Side-chain edits in a nanobody designed against Hsp90

The target is the molecular chaperone Hsp90 from Lachnospiraceae, possibly a single domain of it: MTEDTRKFVEEKTKEILNAGSCCPELKEMAQKWLAAEGTTDEKAVTEAYLQELSEDVLPIDALISFASSEKGAEVFGAEQAKSMAEAGKASKANGGKYCICPACSAGGAILDKKNEIL

The starting nanobody, numbered sequentially along its chain: QVQLVESGGGMVQPGGSLRLSCAASGFTRAQSLLSWVRRAPGKGPEWVSYILVFNGRTDYADSVKGRFTISRDNAKNTLYLQMNSLKPEDTALYYCAREDLYIAGDEYDIWGQGTQVTVSS

Modelled complex:
């Protein structure tokens, strides 16, 4: 990958680590990737990181669907679920493909550069 | 095919502990809400706990809060329920179940077979 792409992935990986609501598996893989940069393991760990991201980043349509549902209102509360659904729809209208939470936004940005990374 | 298989149930005395496992085969999806649900003798299903896979959010029924802990392992194919300070009223058949966030409106689209937990002196 280019140096510009590497810096981008580093920045987004740090955003994932600083996110309050990120799942533990993604944070662990993000830490492993930062530790593996410049080592003989980098390529294998990068492939594992991209696989983990693809499994843990929520598509925008799933966010909108859940936040608009009765179950989403039970999980988050009616006001927060409505706010999340509206924000998700606004993001999708602007071309967003992923959940708007900090971890998914950062992870989705990395996924969008997958072909530049590998 | 997606399957959920529970294990780890058994008989324990009040105050004891058990760890339930739910092995998922054929899926690991950010679109999943994974839950433990229990059915006590003669009663309907009671929600116990969930984990929202994509952001790690968990919650618990008031009756188990502070005693039970839901988690997933690093391989993300296994869901756990650590049950501490068990009481006779925790006696039930424990199921793991999945809801697909994308088709929200269905409660649970996949259920395991259940594992029996019996708490008695």
């Amino acid at each position: 990958m280019t140096e510009d792409t590497r810096k981008f992935v580093e920045e987004k990986t740090k955003e994932i680590l600083n996110a309050g609501s990120c799942c533990p598996e993604l944070k662990e893989m993000a830490q492993k990737w930062l530790a593996a940069e410049g080592t003989t393991d980098e390529k294998a760990v990068t492939e594992a990181y991209l696989q983990e991201l693809s499994e843990d980043v929520l598509p925008i349509d799933a966010l909108i669907s859940f936040a608009s549902s009765e179950k989403g209102a039970e999980v988050f509360g009616a006001e927060q679920a409505k706010s999340m659904a509206e924000a998700g729809k606004a993001s999708k209208a602007n071309g967003g493909k992923y959940c708007i939470c900090p971890a998914c936004s950062a992870g989705g940005a990395i996924l969008d550069k997958k072909n530049e990374i590998l | 095919q997606v399957q959920l298989v529970e294990s780890g149930g058994g008989m324990v005395q009040p105050g004891g502990s058990l760890r339930l496992s739910c092995a998922a085969s054929g899926f690991t999806r950010a679109q999943s809400l994974l839950s433990w649900v229990r059915r006590a003798p003669g009663k309907g299903p009671e929600w116990v706990s969930y984990i929202l896979v994509f952001n790690g959010r968990t919650d618990y029924a008031d009756s188990v809060k502070g005693r039970f802990t839901i988690s997933r392992d690093n391989a993300k194919n296994t869901l756990y329920l650590q049950m501490n300070s068990l009481k006779p009223e925790d006696t039930a058949l424990y199921y793991c179940a999945r809801e697909d966030l994308y088709i929200a409106g269905d409660e649970y689209d996949i259920w395991g077979q259940g594992t029996q937990v019996t708490v008695s002196s």

All structures and outcomes here come from computer predictions of the complex and its interface, not from measurement.

1. What happens when the binder's CDR2 takes Leu52Met and Asn55His together? The variant ranks lower than its parent, the starting design. Leu52 rests against target Phe66 and Phe76, and Asn55 against target Ser21. Flexible methionine may fit those rings less well, but the variant cannot be placed reliably, and either edit could be responsible.

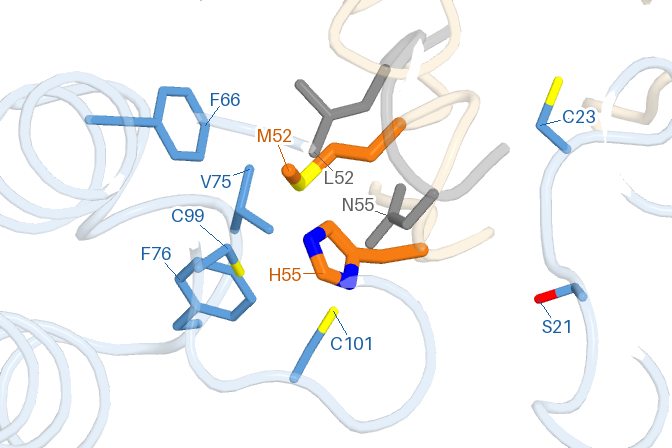
Leu52Met and Asn55His, with old side chains gray, new ones orange and target residues, including Ser21, Phe66 and Phe76, blue. Only one of the repeated predictions is pictured each time, with dashes for its possible hydrogen bonds; only those that persist from model to model count as bonds in the text.

2. How does Phe54Val, in the same loop, fare? Predicted affinity falls sharply. The parent's phenylalanine lies against target Leu58 and Cys99, while the variant has no dependable binding position. Valine is also hydrophobic, so the likely difficulty is that its short, branched side chain cannot cover the same surface.

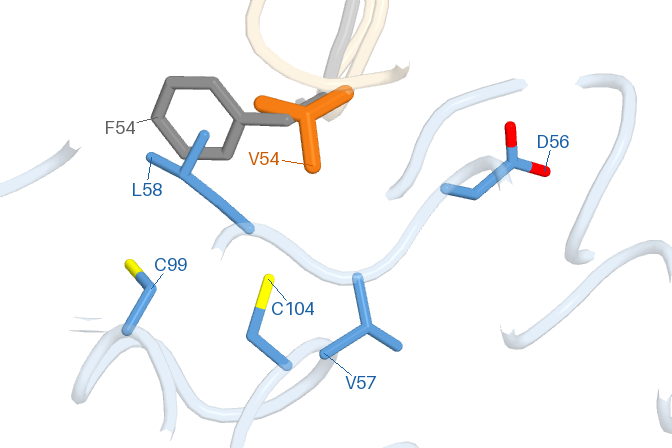
Phe54Val laid onto the parent's pose, with target Leu58, Cys99 and Cys104.

3. What does Leu101Trp do in CDR3? The design is predicted to bind worse. Leu101 meets target Leu58 and Phe66, and its backbone hydrogen-bonds to target Ser65. The much larger indole ring may crowd this hydrophobic patch, although the variant's placement is too uncertain to show it.

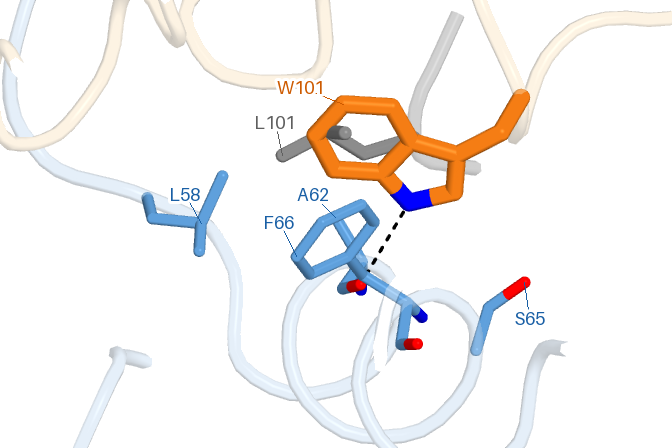
Leu101Trp with target Leu58, Ala62, Ser65 and Phe66.

4. And Tyr102Leu, one residue along? This ranks higher and becomes the parent. Like tyrosine, leucine touches target Asp61 and Ala62 and makes a backbone hydrogen bond to target Ser65. Elsewhere, binder Phe54, Asn55 and Glu99 lose their packing against target Cys99, Ser21 and Lys71, respectively. The contacts do not explain the gain; perhaps a smaller side chain settles more easily against this helix.

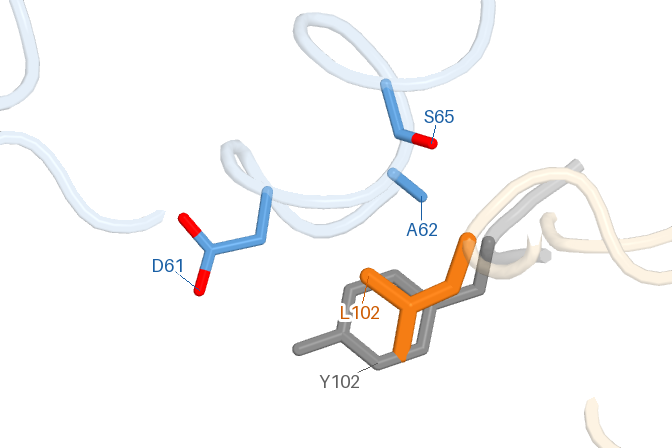
Tyr102Leu with target Asp61, Ala62 and Ser65.

5. What comes of pairing Thr28Tyr in CDR1 with Leu102Ile? Predicted affinity falls. Thr28 only grazes target Glu55, whereas tyrosine lies against target Ser54, Glu55 and Pro59 and hydrogen-bonds to the target backbone at Ser54 and Val57. Isoleucine keeps leucine's contacts. Added contacts thus guarantee nothing, and these do not reveal which edit carries the cost.

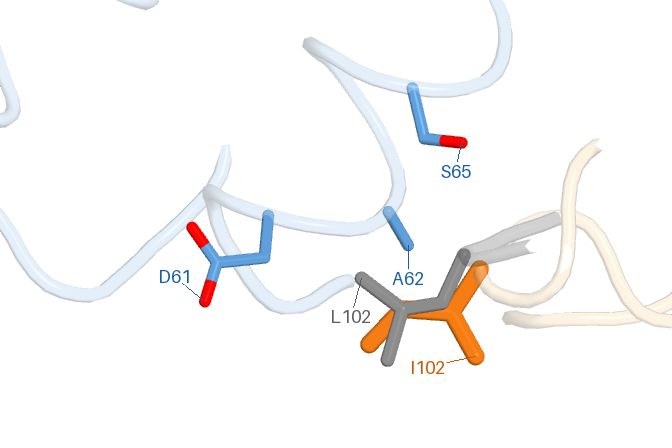
Leu102Ile with target Asp61, Ala62 and Ser65.

6. Where do Ala30Tyr in CDR1 and Arg57Lys in CDR2 leave the design? It ranks far lower, with no trustworthy pose. Ala30 nestles against target Asp56, Val57 and Leu58, hydrogen-bonding backbone to backbone with target Glu55. Arg57 touches target Val75 and hydrogen-bonds to its backbone. Tyrosine may be too bulky, or lysine may miss that bond; this trial cannot separate them.

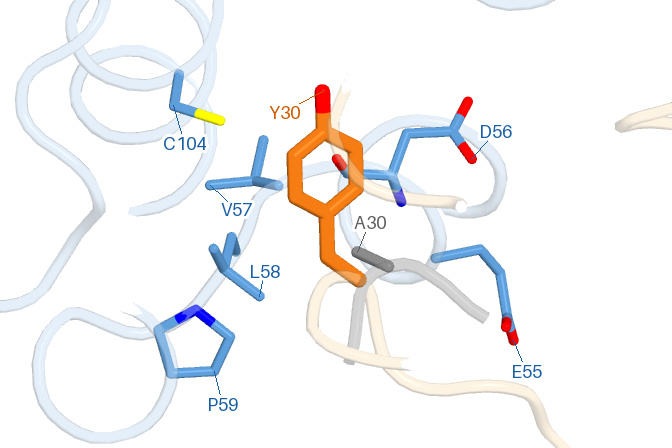
Ala30Tyr overlaid on the parent's pose, with target Glu55 through Pro59.

7. How about Leu102His with Ile103Tyr in CDR3? Predicted affinity holds about steady, and the parent stays. Histidine preserves the contacts with target Asp61, Ala62 and Ser65, while either residue at binder position 103 merely brushes that serine. Binder Ala104 gains a contact with target Phe66, without evident net benefit.

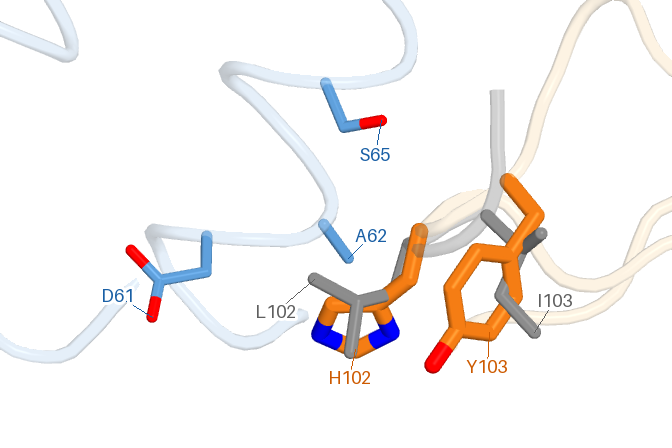
Leu102His and Ile103Tyr with target Asp61, Ala62 and Ser65.

8. What is the effect of Thr28Arg alone? The ranking hardly moves, so the edit is not kept. Arginine exchanges a faint touch on target Glu55 for packing against target Pro59. It forms no salt bridge despite the acidic residues nearby, which may be why its charge adds little.

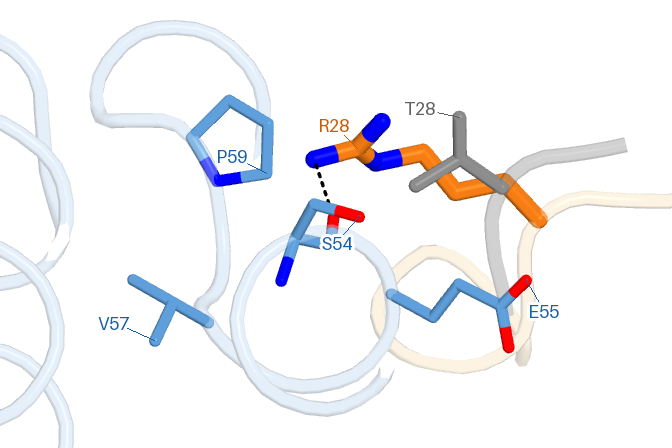
Thr28Arg with target Ser54, Glu55, Val57 and Pro59.

9. What follows from Ala30Leu? The variant is predicted to bind far worse and cannot be positioned with confidence. Alanine's methyl group sits against target Asp56, Val57 and Leu58, right where the two backbones hydrogen-bond. A larger side chain probably forces them apart, which would also fit trial 6.

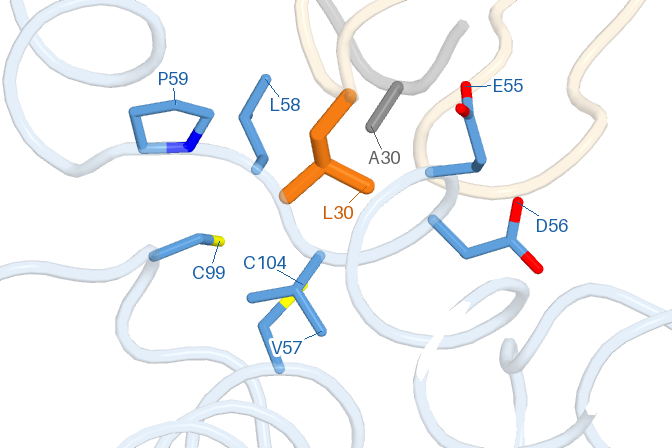
Ala30Leu laid onto the parent's pose, with target Glu55 through Pro59, Cys99 and Cys104.

10. How does the binder respond to Leu102Trp? Its predicted affinity drops steeply. No reliable pose remains to show whether leucine's contacts with target Asp61, Ala62 and Ser65 survive. Since leucine outranks tyrosine and histidine is tolerated in a paired edit, bulk seems a likelier problem than aromatic character.

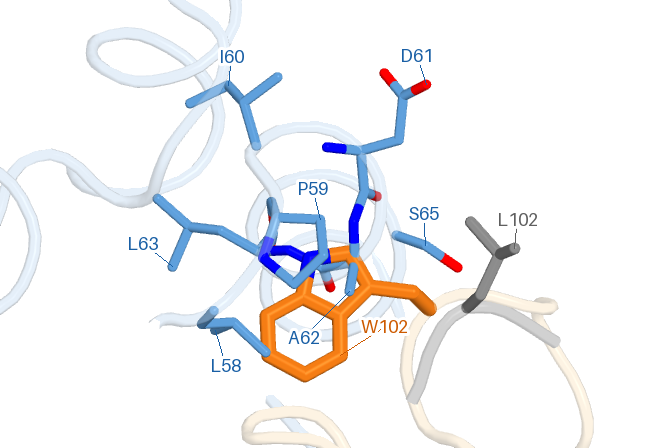
Leu102Trp overlaid on the parent's pose, with target Leu58 through Leu63 and Ser65.

11. What does Arg29Lys change in CDR1? The design ranks about level with the parent, which is retained. Arginine forms salt bridges with target Glu52, Glu55 and Asp56; lysine keeps only the bridge and packing with Glu55. The other pairings apparently contribute little.

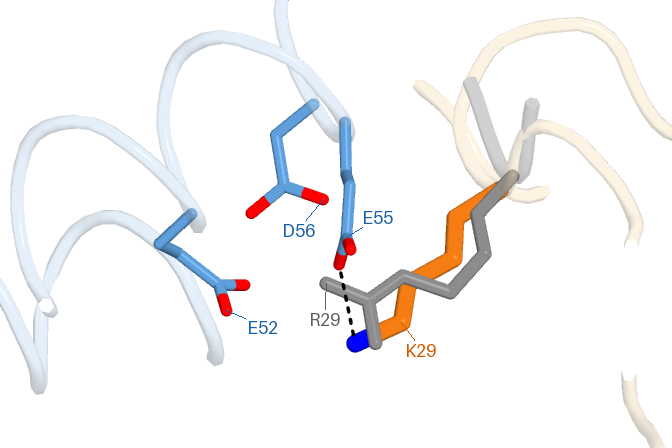
Arg29Lys with target Glu52, Glu55 and Asp56.

12. What if Gln31Glu in CDR1 accompanies Leu102Glu? The pair ranks lower. Binder residue 31 shifts its contact from target Ala62 to Pro59. Glu102 retains leucine's contacts but brings a negative charge close to target Asp61. Repulsion is a plausible cause, though neither edit is tested alone.

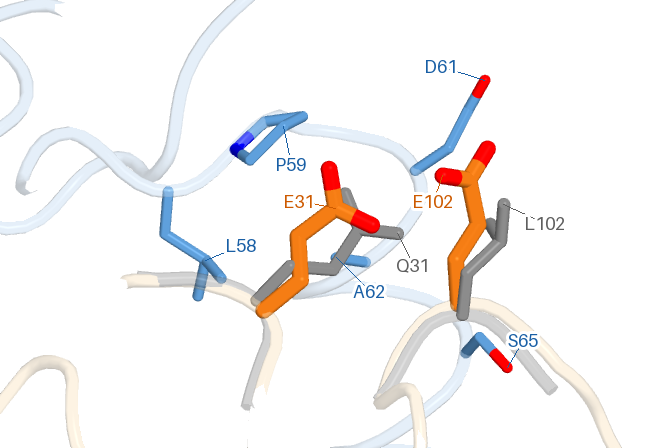
Gln31Glu and Leu102Glu with target Leu58, Pro59, Asp61 and Ala62.

13. How does Glu99Tyr in CDR3 compare? Predicted affinity rises, and this becomes the parent. Glutamate scarcely reaches target Lys71, while tyrosine packs against both that lysine and target Phe66. Its ring probably suits the neighboring aromatic surface and lysine's hydrocarbon stem. Nearby, binder Ala104 gains packing against target Ser65, and binder Leu101 loses its backbone hydrogen bond to that serine.

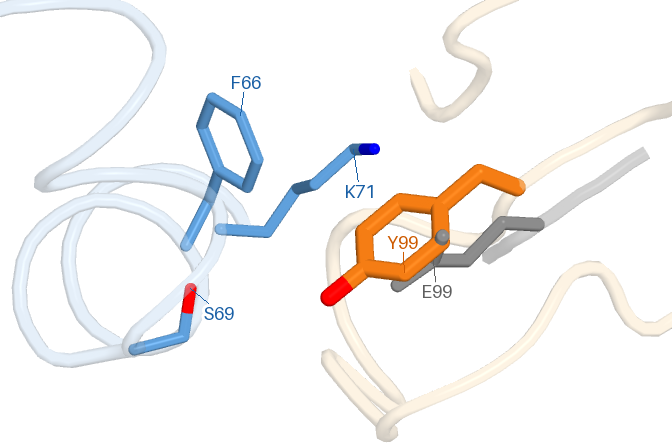
Glu99Tyr with target Phe66, Ser69 and Lys71.

14. And Tyr108Val, farther along CDR3? It ranks far lower, and its placement becomes uncertain. Tyr108 makes only glancing contact with target Lys71, too little to explain so large a loss. The ring might instead support the shape of the binder's own loop.

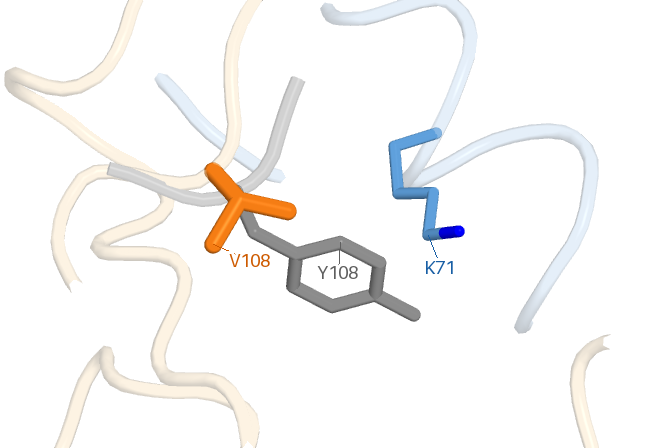
Tyr108Val laid onto the parent's pose, with target Lys71.

15. What happens with Arg29Ala? Predicted affinity is essentially unchanged, and the parent keeps arginine. Alanine gives up the salt bridges to target Glu52, Glu55 and Asp56 and makes no lasting contact. As with lysine here, the bridges look dispensable, perhaps because pairing charges barely repays the cost of drawing them away from water.

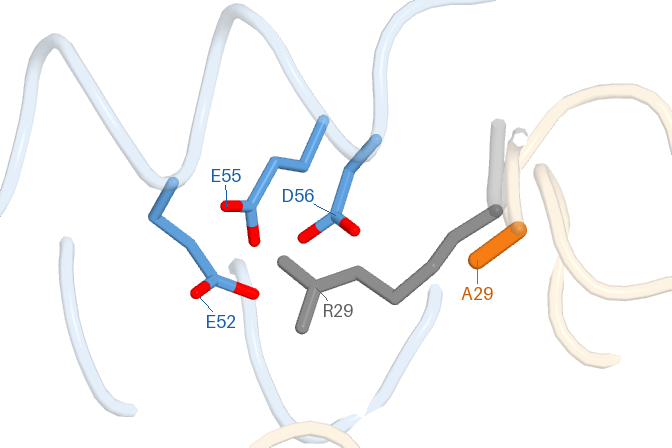
Arg29Ala with target Glu52, Glu55 and Asp56.

16. What do Val53Leu and Phe54Tyr do together in CDR2? The design is predicted to bind better, and both edits carry forward. Binder residue 53 still only skims target Cys23, and Tyr54 rests on target Leu58 as phenylalanine did. The ring removed in trial 2 is preserved here, but the unchanged contacts neither explain the gain nor assign it to one edit.

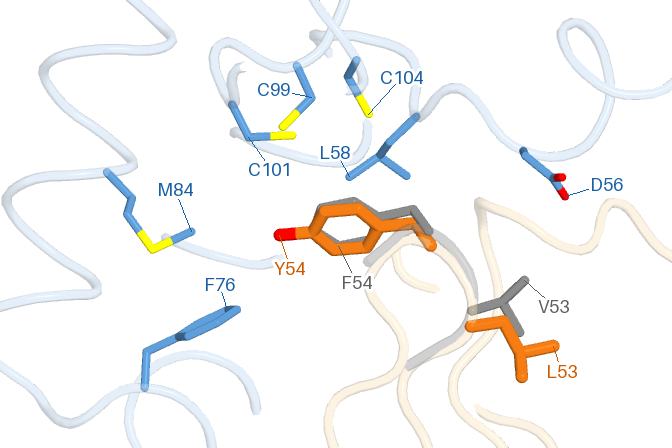
Val53Leu and Phe54Tyr with target Asp56, Leu58, Phe76 and Cys99.

17. Where does Ala30Glu lead? Predicted affinity falls a long way, and the binder shifts on the target. Alanine's backbone bond to target Glu55 and packing against target Asp56 and Leu58 give way to a faint touch on target Ser21. Binder Arg29 also loses its bridge to target Glu52 and its packing on target Glu55. Size probably matters again, with negative charge a possible further burden beside this acidic stretch.

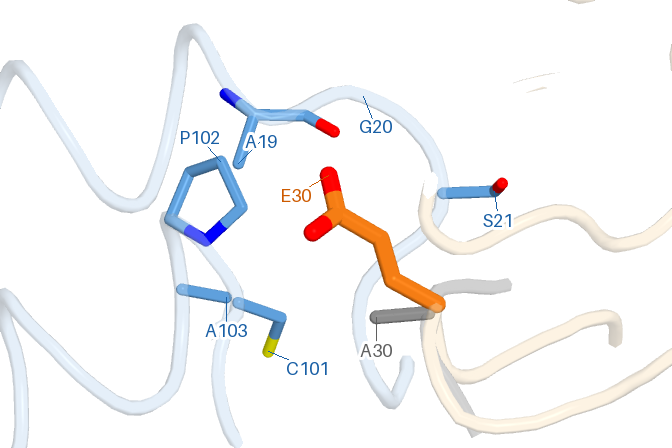
Ala30Glu, the old binder laid onto the new pose, with target Ala19 through Ser21 and Cys101 through Ala103.

18. What about Asn55Gly in CDR2? It ranks far lower than the parent. Asparagine lightly touches target Ser21, Cys22, Cys23 and Phe76; glycine holds no steady contact, and binder Leu101 loses its packing against target Leu58. Those light touches may add up, or glycine may loosen the loop.

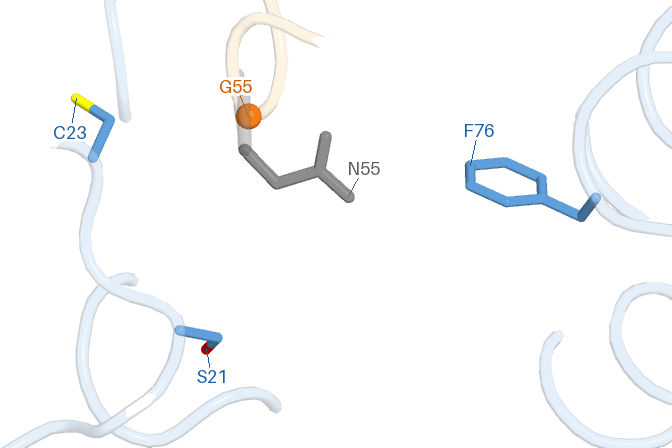
Asn55Gly with target Ser21, Cys23 and Phe76.

The best design overall carries Val53Leu, Phe54Tyr, Glu99Tyr and Tyr102Leu. It ranks far higher than the start and has a confidently predicted interface.

Its sequence is: QVQLVESGGGMVQPGGSLRLSCAASGFTRAQSLLSWVRRAPGKGPEWVSYILLYNGRTDYADSVKGRFTISRDNAKNTLYLQMNSLKPEDTALYYCARYDLLIAGDEYDIWGQGTQVTVSS

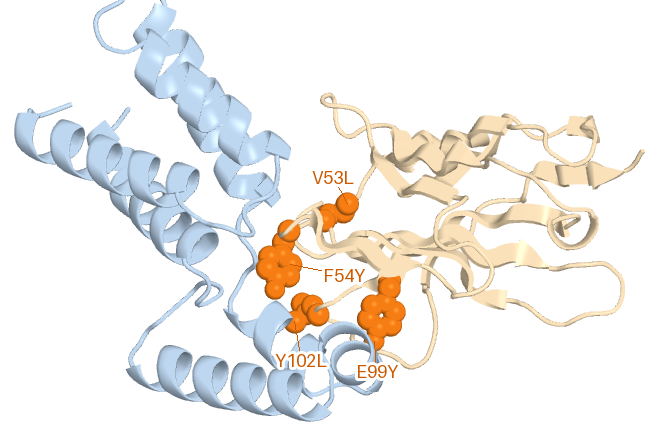
The final complex, target pale blue and binder pale orange, with side chains that differ from the start as orange spheres.

What, then, does this target want from a binder? The predictions favor hydrophobic and aromatic cover over target Leu58, Phe66, Val75 and Phe76. On the binder, that means an aromatic ring at 54, tyrosine at 99 and leucine at 101, alongside Tyr50 and Leu52. They also favor a moderately sized, uncharged residue such as leucine at 102, facing target Asp61 and Ala62, and a small alanine at 30, where the backbones meet. Binder Arg57 hydrogen-bonds to the backbone of target Val75, and framework Arg72 pairs with target Glu25, though no trial isolates either.

The predictions disfavor enlarging binder residue 30, shrinking 54 to valine, placing tryptophan at 101 or 102 and, less certainly, putting an acid beside target Asp61. They favor keeping binder Asn55 and Tyr108 despite their slight contacts, while the conspicuous salt bridges of binder Arg29 can go with little change in predicted affinity.